Substitutions in a nanobody against an Alteribacillus anti-sigma regulatory factor

The target was an anti-sigma regulatory factor (Ser/Thr protein kinase) from Alteribacillus.

Target sequence: MKYDKCIVKKPQDYHAARKKIKNWLQPLQSDQQFFFEVAVNEALNNTVHHGRNEEEIYTSISFESDGTKIIVSIEDRGSGLTKEAETLYRQASEEVFKRTANTLKQSGRGLAIMKECSDNMILEENGRRVTLIKYI

Starting nanobody, numbered sequentially along the chain: QVQLQESGGGLVQPGGSLRLSCAASGDTSRIIFIGWYRQSPGKQRELVATISRKGRTSHVYSVKGRFTISRENAKNAWYLQMNSLKPEDTGVYYCHALAAGLPDSWGQGTQVTVSS

In silico complex, binder last:
Amino acid sequence: MKYDKCIVKKPQDYHAARKKIKNWLQPLQSDQQFFFEVAVNEALNNTVHHGRNEEEIYTSISFESDGTKIIVSIEDRGSGLTKEAETLYRQASEEVFKRTANTLKQSGRGLAIMKECSDNMILEENGRRVTLIKYI
Amino acid sequence: QVQLQESGGGLVQPGGSLRLSCAASGDTSRIIFIGWYRQSPGKQRELVATISRKGRTSHVYSVKGRFTISRENAKNAWYLQMNSLKPEDTGVYYCHALAAGLPDSWGQGTQVTVSS
Repeated sequence: MKYDKCIVKKPQDYHAARKKIKNWLQPLQSDQQFFFEVAVNEALNNTVHHGRNEEEIYTSISFESDGTKIIVSIEDRGSGLTKEAETLYRQASEEVFKRTANTLKQSGRGLAIMKECSDNMILEENGRRVTLIKYI
Repeated sequence: QVQLQESGGGLVQPGGSLRLSCAASGDTSRIIFIGWYRQSPGKQRELVATISRKGRTSHVYSVKGRFTISRENAKNAWYLQMNSLKPEDTGVYYCHALAAGLPDSWGQGTQVTVSS
């Protein structure tokens, strides 16, 4: 079991966090790595652009692997997912695409991307923590 | 960029069938979702069906059991099989792509007319 963690407290910390994400995903085949990285970055972008406390950024990113899968958890101390975004995730993907074509809110689109670019997606702590899983 | 081209529309009697095709070119390996939308005269474009890169499909209630979205594996092509067509299915049908890191793409549309 490999484990690592990093904390984003300032905008400058995102560069180091994204580099660590890319390095952790290296065991995946290139197409799997590309799409799972998309999913992880969408989760990270949600904490940056939606629902976070502007006065104090505190985003925790944890990495785990047992050699059969990679688990990335992103937790934010902000407000978490909006109720609308959480509802869109629970609805069929059709609601996301109705809004994508004409009026989609960015957070609902990001959740659909995370779901389809990972093997599993788990929301916890009233939406403040997103866990993404990819099997090797 | 992803480019999309629809084909297969036409005039059909109620109860008939049509198969729409969507061919993609360009950065097609980045596609996460393909969707079919339709637009009746004077109305907004509405979703009909989607298929994800994992093959997960979704269809709106009004077409469930009658329409089926699918993908042709060896080609960058997707289909909408439309059975038991009704006059209310009349409209222009558009293919849509959501692709990682790219703007959304739309085809030009293909006309479907269900009429006696």

All structures and outcomes here were computed rather than measured, so real binding may differ.

1. S52->N in CDR2 was predicted to be severely damaging, and the starting nanobody remained the reference, meaning the best design so far. Serine had rested against target E116 and hydrogen-bonded to it, whereas the asparagine design could not be placed reliably. Asparagine can also donate hydrogen bonds, so its extra size may have been the problem.

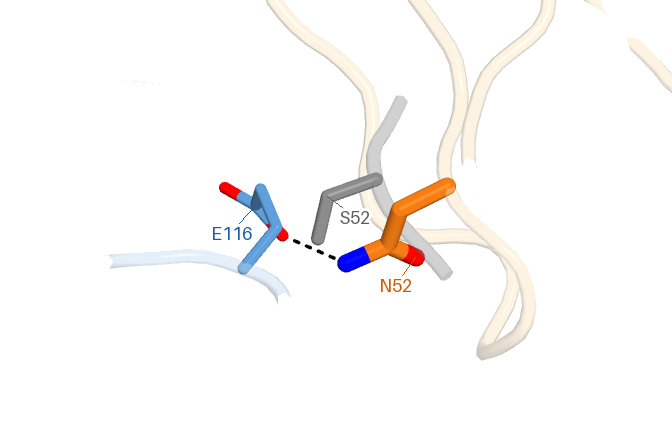
S52->N beside target E116, with the old side chain gray, the new one orange and the target's residue blue. Each close-up shows one of several predicted models, with close polar atoms joined by dashes; the text counts only contacts that most of the models share.

2. D104->Q in CDR3 was inferior by the score and was dropped. Aspartate had formed a salt bridge with target R109, which the neutral glutamine only grazed. Binder L98 also lost contact with R109, and binder R45 lost its backbone hydrogen bond to target N102, suggesting that the charge pair helped seat other residues.

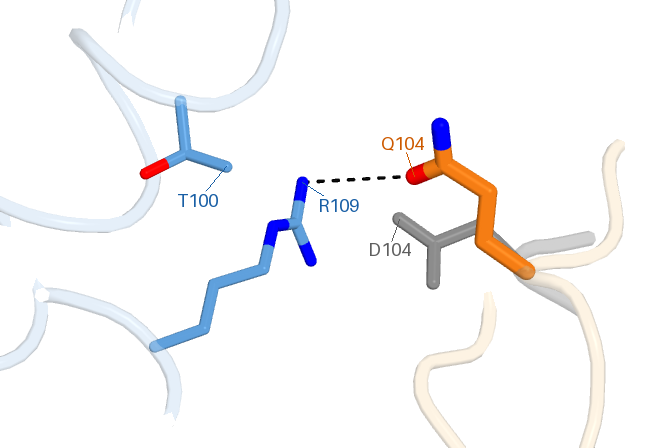
D104->Q with target T100 and R109.

3. R53->D in CDR2 made the nanobody far less likely to bind, by the model, so arginine stayed. It had lain against target F35 and hydrogen-bonded to the backbone of target E116. No dependable pose emerged with aspartate, which is shorter, cannot donate that bond and would probably be repelled by E116.

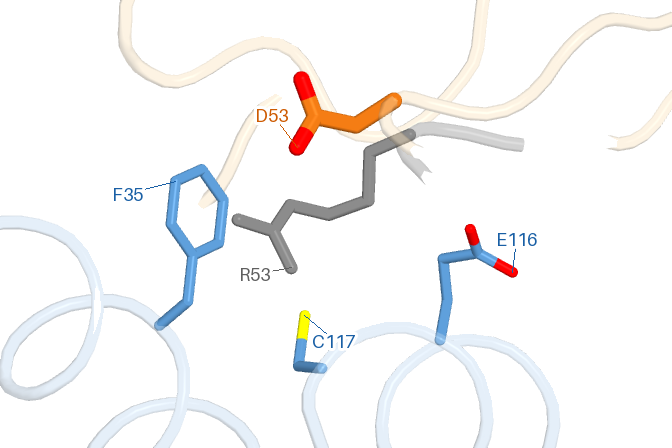
R53->D with target F35, E116 and C117.

4. S29->W in CDR1 was superior by the score, and this design became the reference. Serine had only brushed target F35, while tryptophan settled against the neighboring F34. Covering that aromatic side chain with a broad ring plausibly outweighed the loss of the backbone hydrogen bond from binder R45 to target N102.

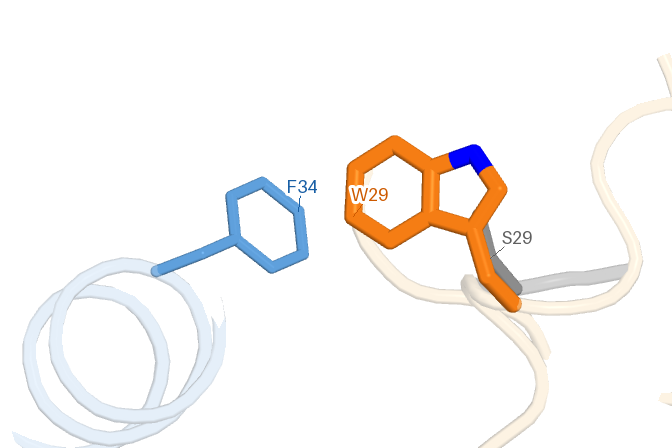
S29->W with target F34.

5. R30->Y in CDR1 was predicted to be damaging relative to the W29 reference and was not kept. Both side chains touched target F34, but the pose moved. Binder W29 reached target D31, binder I32 reached target E116, and binder K54 traded a hydrogen bond to the backbone of target K115 for one to that of E116. These contacts did not clearly explain the decline.

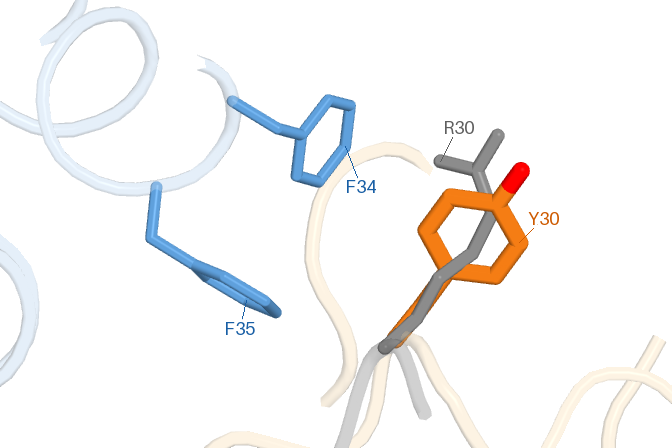
R30->Y with target F34 and F35.

6. I32->D in CDR1 was far inferior by the score and was discarded. Isoleucine had nestled against target C117, and with aspartate the model found no trustworthy arrangement of the complex. A likely reason was the cost of stripping water from a charged group to fit it into a largely nonpolar spot.

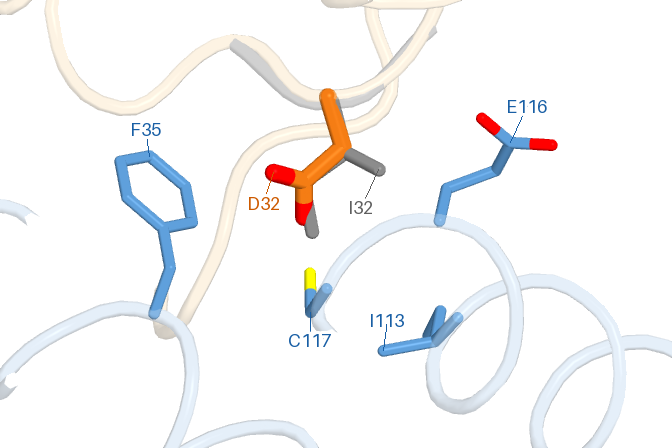
I32->D laid onto the earlier design's pose, with target F35, I113, E116 and C117.

7. With A100->I in CDR3, the design was less likely to bind, by the model, and alanine was retained. Alanine had touched target F34 and V38. Isoleucine kept those and added target F35 and I113, but binder I32 came away from target C117. The branched side chain may have crowded I32 out, a reminder that added contacts can come at a neighbor's expense.

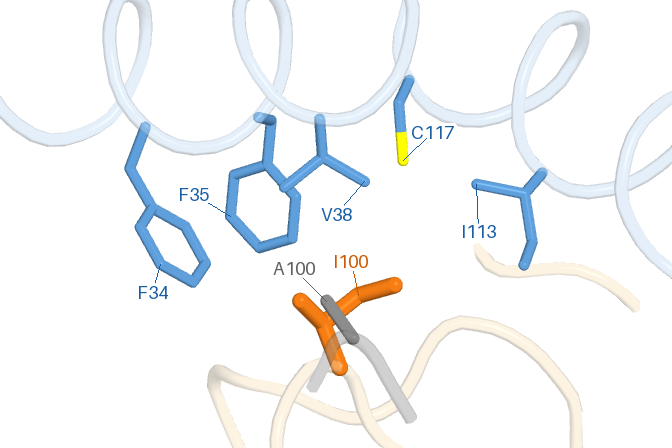
A100->I with target F34, F35, V38, I113 and C117.

8. D104->S in CDR3 was predicted to be damaging, leaving the reference unchanged. The salt bridge to target R109 disappeared, and serine made no lasting contact in its place. Since both a longer and a shorter neutral polar residue fell short here, the negative charge was probably what mattered.

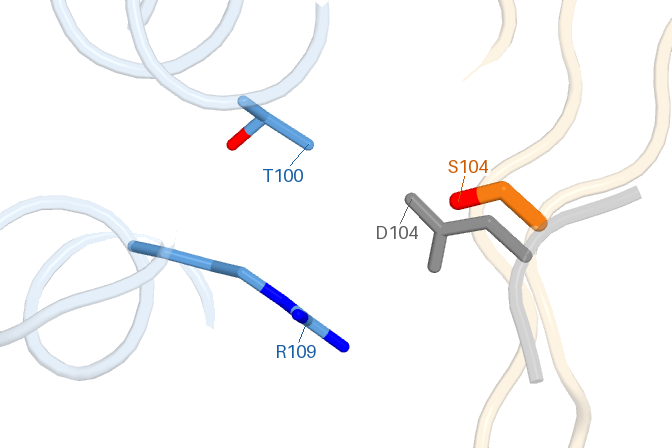
D104->S with target T100 and R109.

9. L98->E in CDR3 came out inferior by the score and was set aside. Leucine had sat against target F97, R109 and I113. Glutamate exchanged that packing for a salt bridge with R109, while the pose shifted and binder F33 separated from F97. With binder D104 already paired to R109, another acid apparently could not repay the lost nonpolar contact.

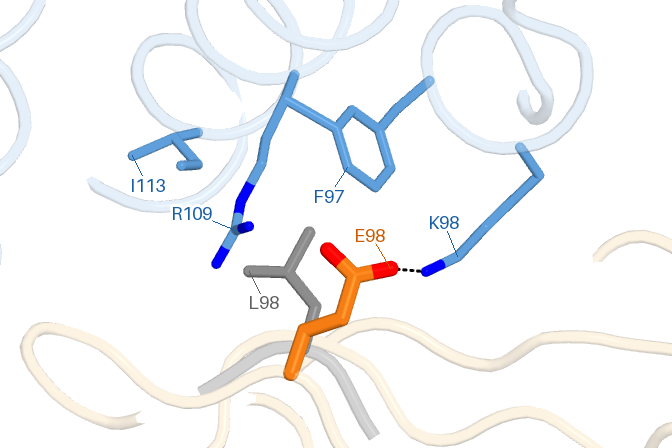
L98->E with target F97, K98, R109 and I113.

10. H59->F in CDR2 was predicted to be tolerated, about level with the reference, and was not carried forward. Neither ring engaged the target consistently, which fit a position outside the interface. The pose shifted and binder F33 lost contact with target F97 here too, so that particular contact seemed dispensable.

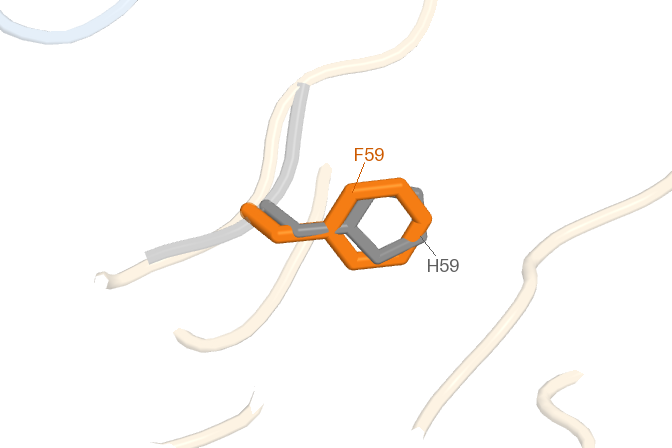
H59->F with the old binder laid onto the new pose and no target residue near enough to draw.

11. R30->F in CDR1 left the nanobody less likely to bind, by the model, and the reference stood. Like tyrosine, phenylalanine kept the contact with target F34 but altered the pose, bringing binder W29 onto target D31 and binder I32 onto target E116. Binder K54 again lost its hydrogen bond to the backbone of target K115. The shared pattern implicated the aromatic ring rather than tyrosine's hydroxyl.

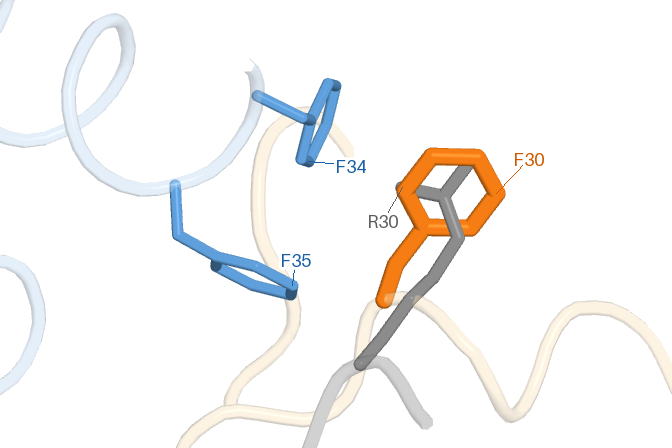
R30->F with target F34 and F35.

12. K54->E in CDR2 was inferior by the score, so lysine was kept. It had hydrogen-bonded to the backbone of target K115 and S118 while leaning on E116. In a shifted pose, glutamate still touched E116 and bonded to it through its own backbone, but lost the lysine's hydrogen bonds and put negative charges close together. Both effects probably contributed.

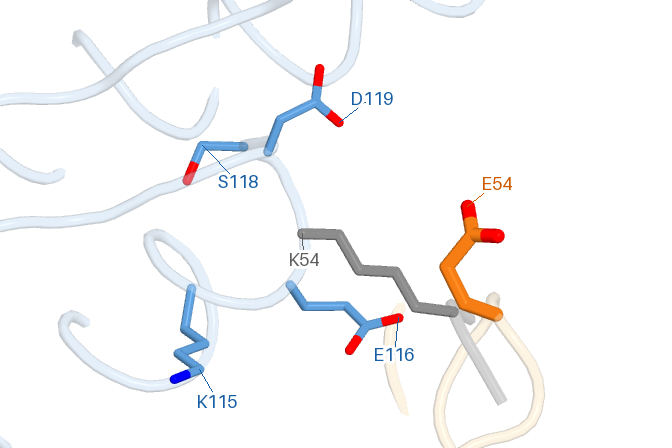
K54->E with target K115, E116, S118 and D119.

13. The design with T50->H in CDR2 was about as likely to bind as the reference, by the model, and did not replace it. Threonine and histidine each rested on target F97, and the ring seemed to offer nothing beyond what the smaller side chain supplied.

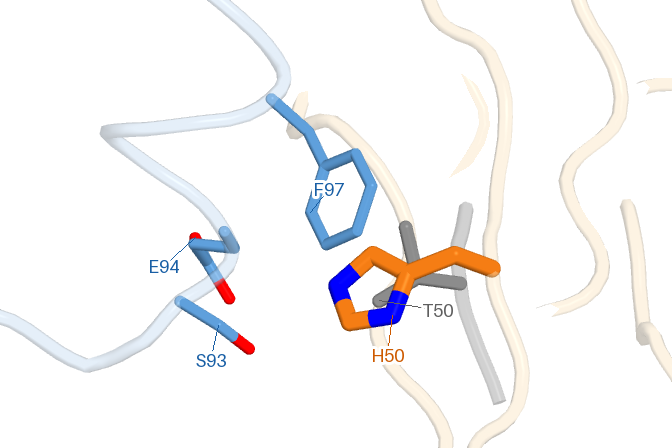
T50->H with target S93, E94 and F97.

14. F33->S in CDR1 was predicted to be damaging and went no further. Phenylalanine had spanned target F97, A112 and E116, whereas serine held no stable contact. Binder I32 picked up E116, but this presumably could not fill the space the ring had left.

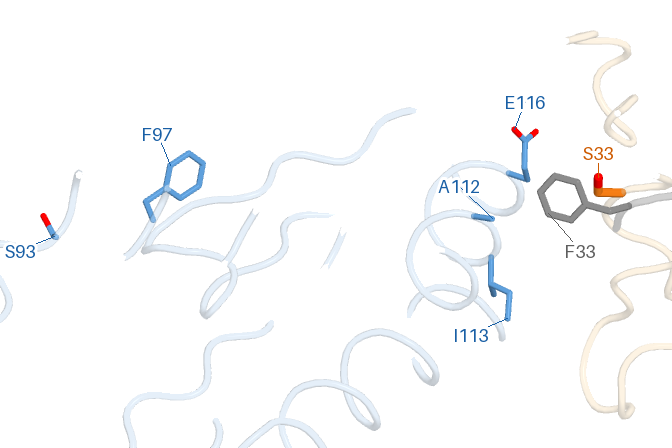
F33->S with target S93, F97, A112, I113 and E116.

15. G101->Y in CDR3 was predicted to be advantageous and joined W29 in the new reference. Glycine had made no persistent contact. Tyrosine lay against target F34 and V38 and hydrogen-bonded to target N41, and as the pose adjusted, binder I32 came against target F35. A ring tipped with a hydroxyl appeared well suited to this nonpolar helix face with its polar edge, though no design separated the ring's contribution from the hydroxyl's.

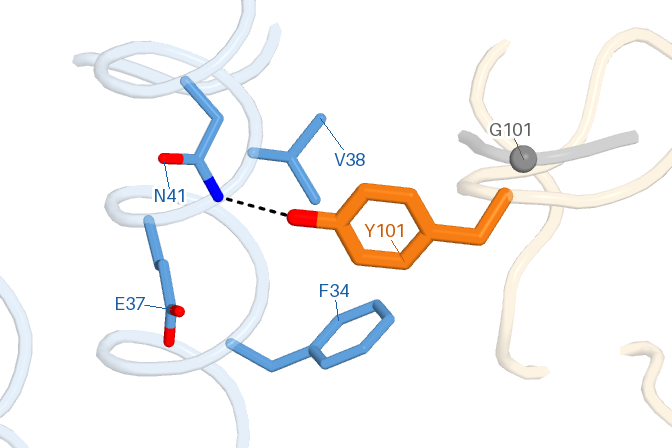
G101->Y with target F34, E37, V38 and N41.

The best design overall carried S29->W/G101->Y. It was far superior to the starting nanobody by the score, and its interface was predicted with confidence.

Final sequence: QVQLQESGGGLVQPGGSLRLSCAASGDTWRIIFIGWYRQSPGKQRELVATISRKGRTSHVYSVKGRFTISRENAKNAWYLQMNSLKPEDTGVYYCHALAAYLPDSWGQGTQVTVSS

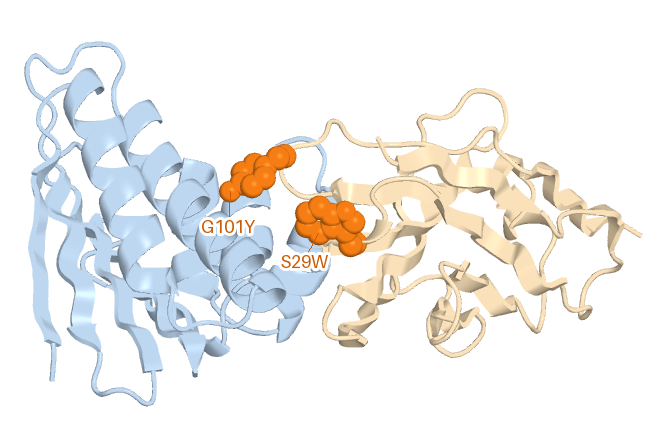
The whole final complex, with the target pale blue, the binder pale orange and the S29->W/G101->Y side chains as orange spheres.

For this target, the predictions favored covering the nonpolar helix face formed by F34, F35 and V38. Both gains came from placing large aromatics, W29 and Y101, at binder positions that had made little or no contact. Binder residues already on that face did better as they were: arginine at 30 and 53, hydrophobic isoleucine at 32 and small alanine at 100.

Around target E116 and the nearby backbone, the predictions favored a small hydrogen-bond donor at binder position 52, lysine at 54 and an aromatic ring at 33. Binder R56 formed salt bridges with target E94 and E116 in the final model, but was never varied. Near target R109 and I113, the preferred pairing was an acid at binder position 104 and nonpolar leucine at 98. Binder positions 50 and 59 each accepted the substitution tried, without benefit.

The binder changes to avoid, by the model, were above all asparagine at 52 and aspartate at 32 or 53, followed by glutamate at 54 or 98, aromatics at 30, added bulk at 100, and loss of the ring at 33 or the charge at 104.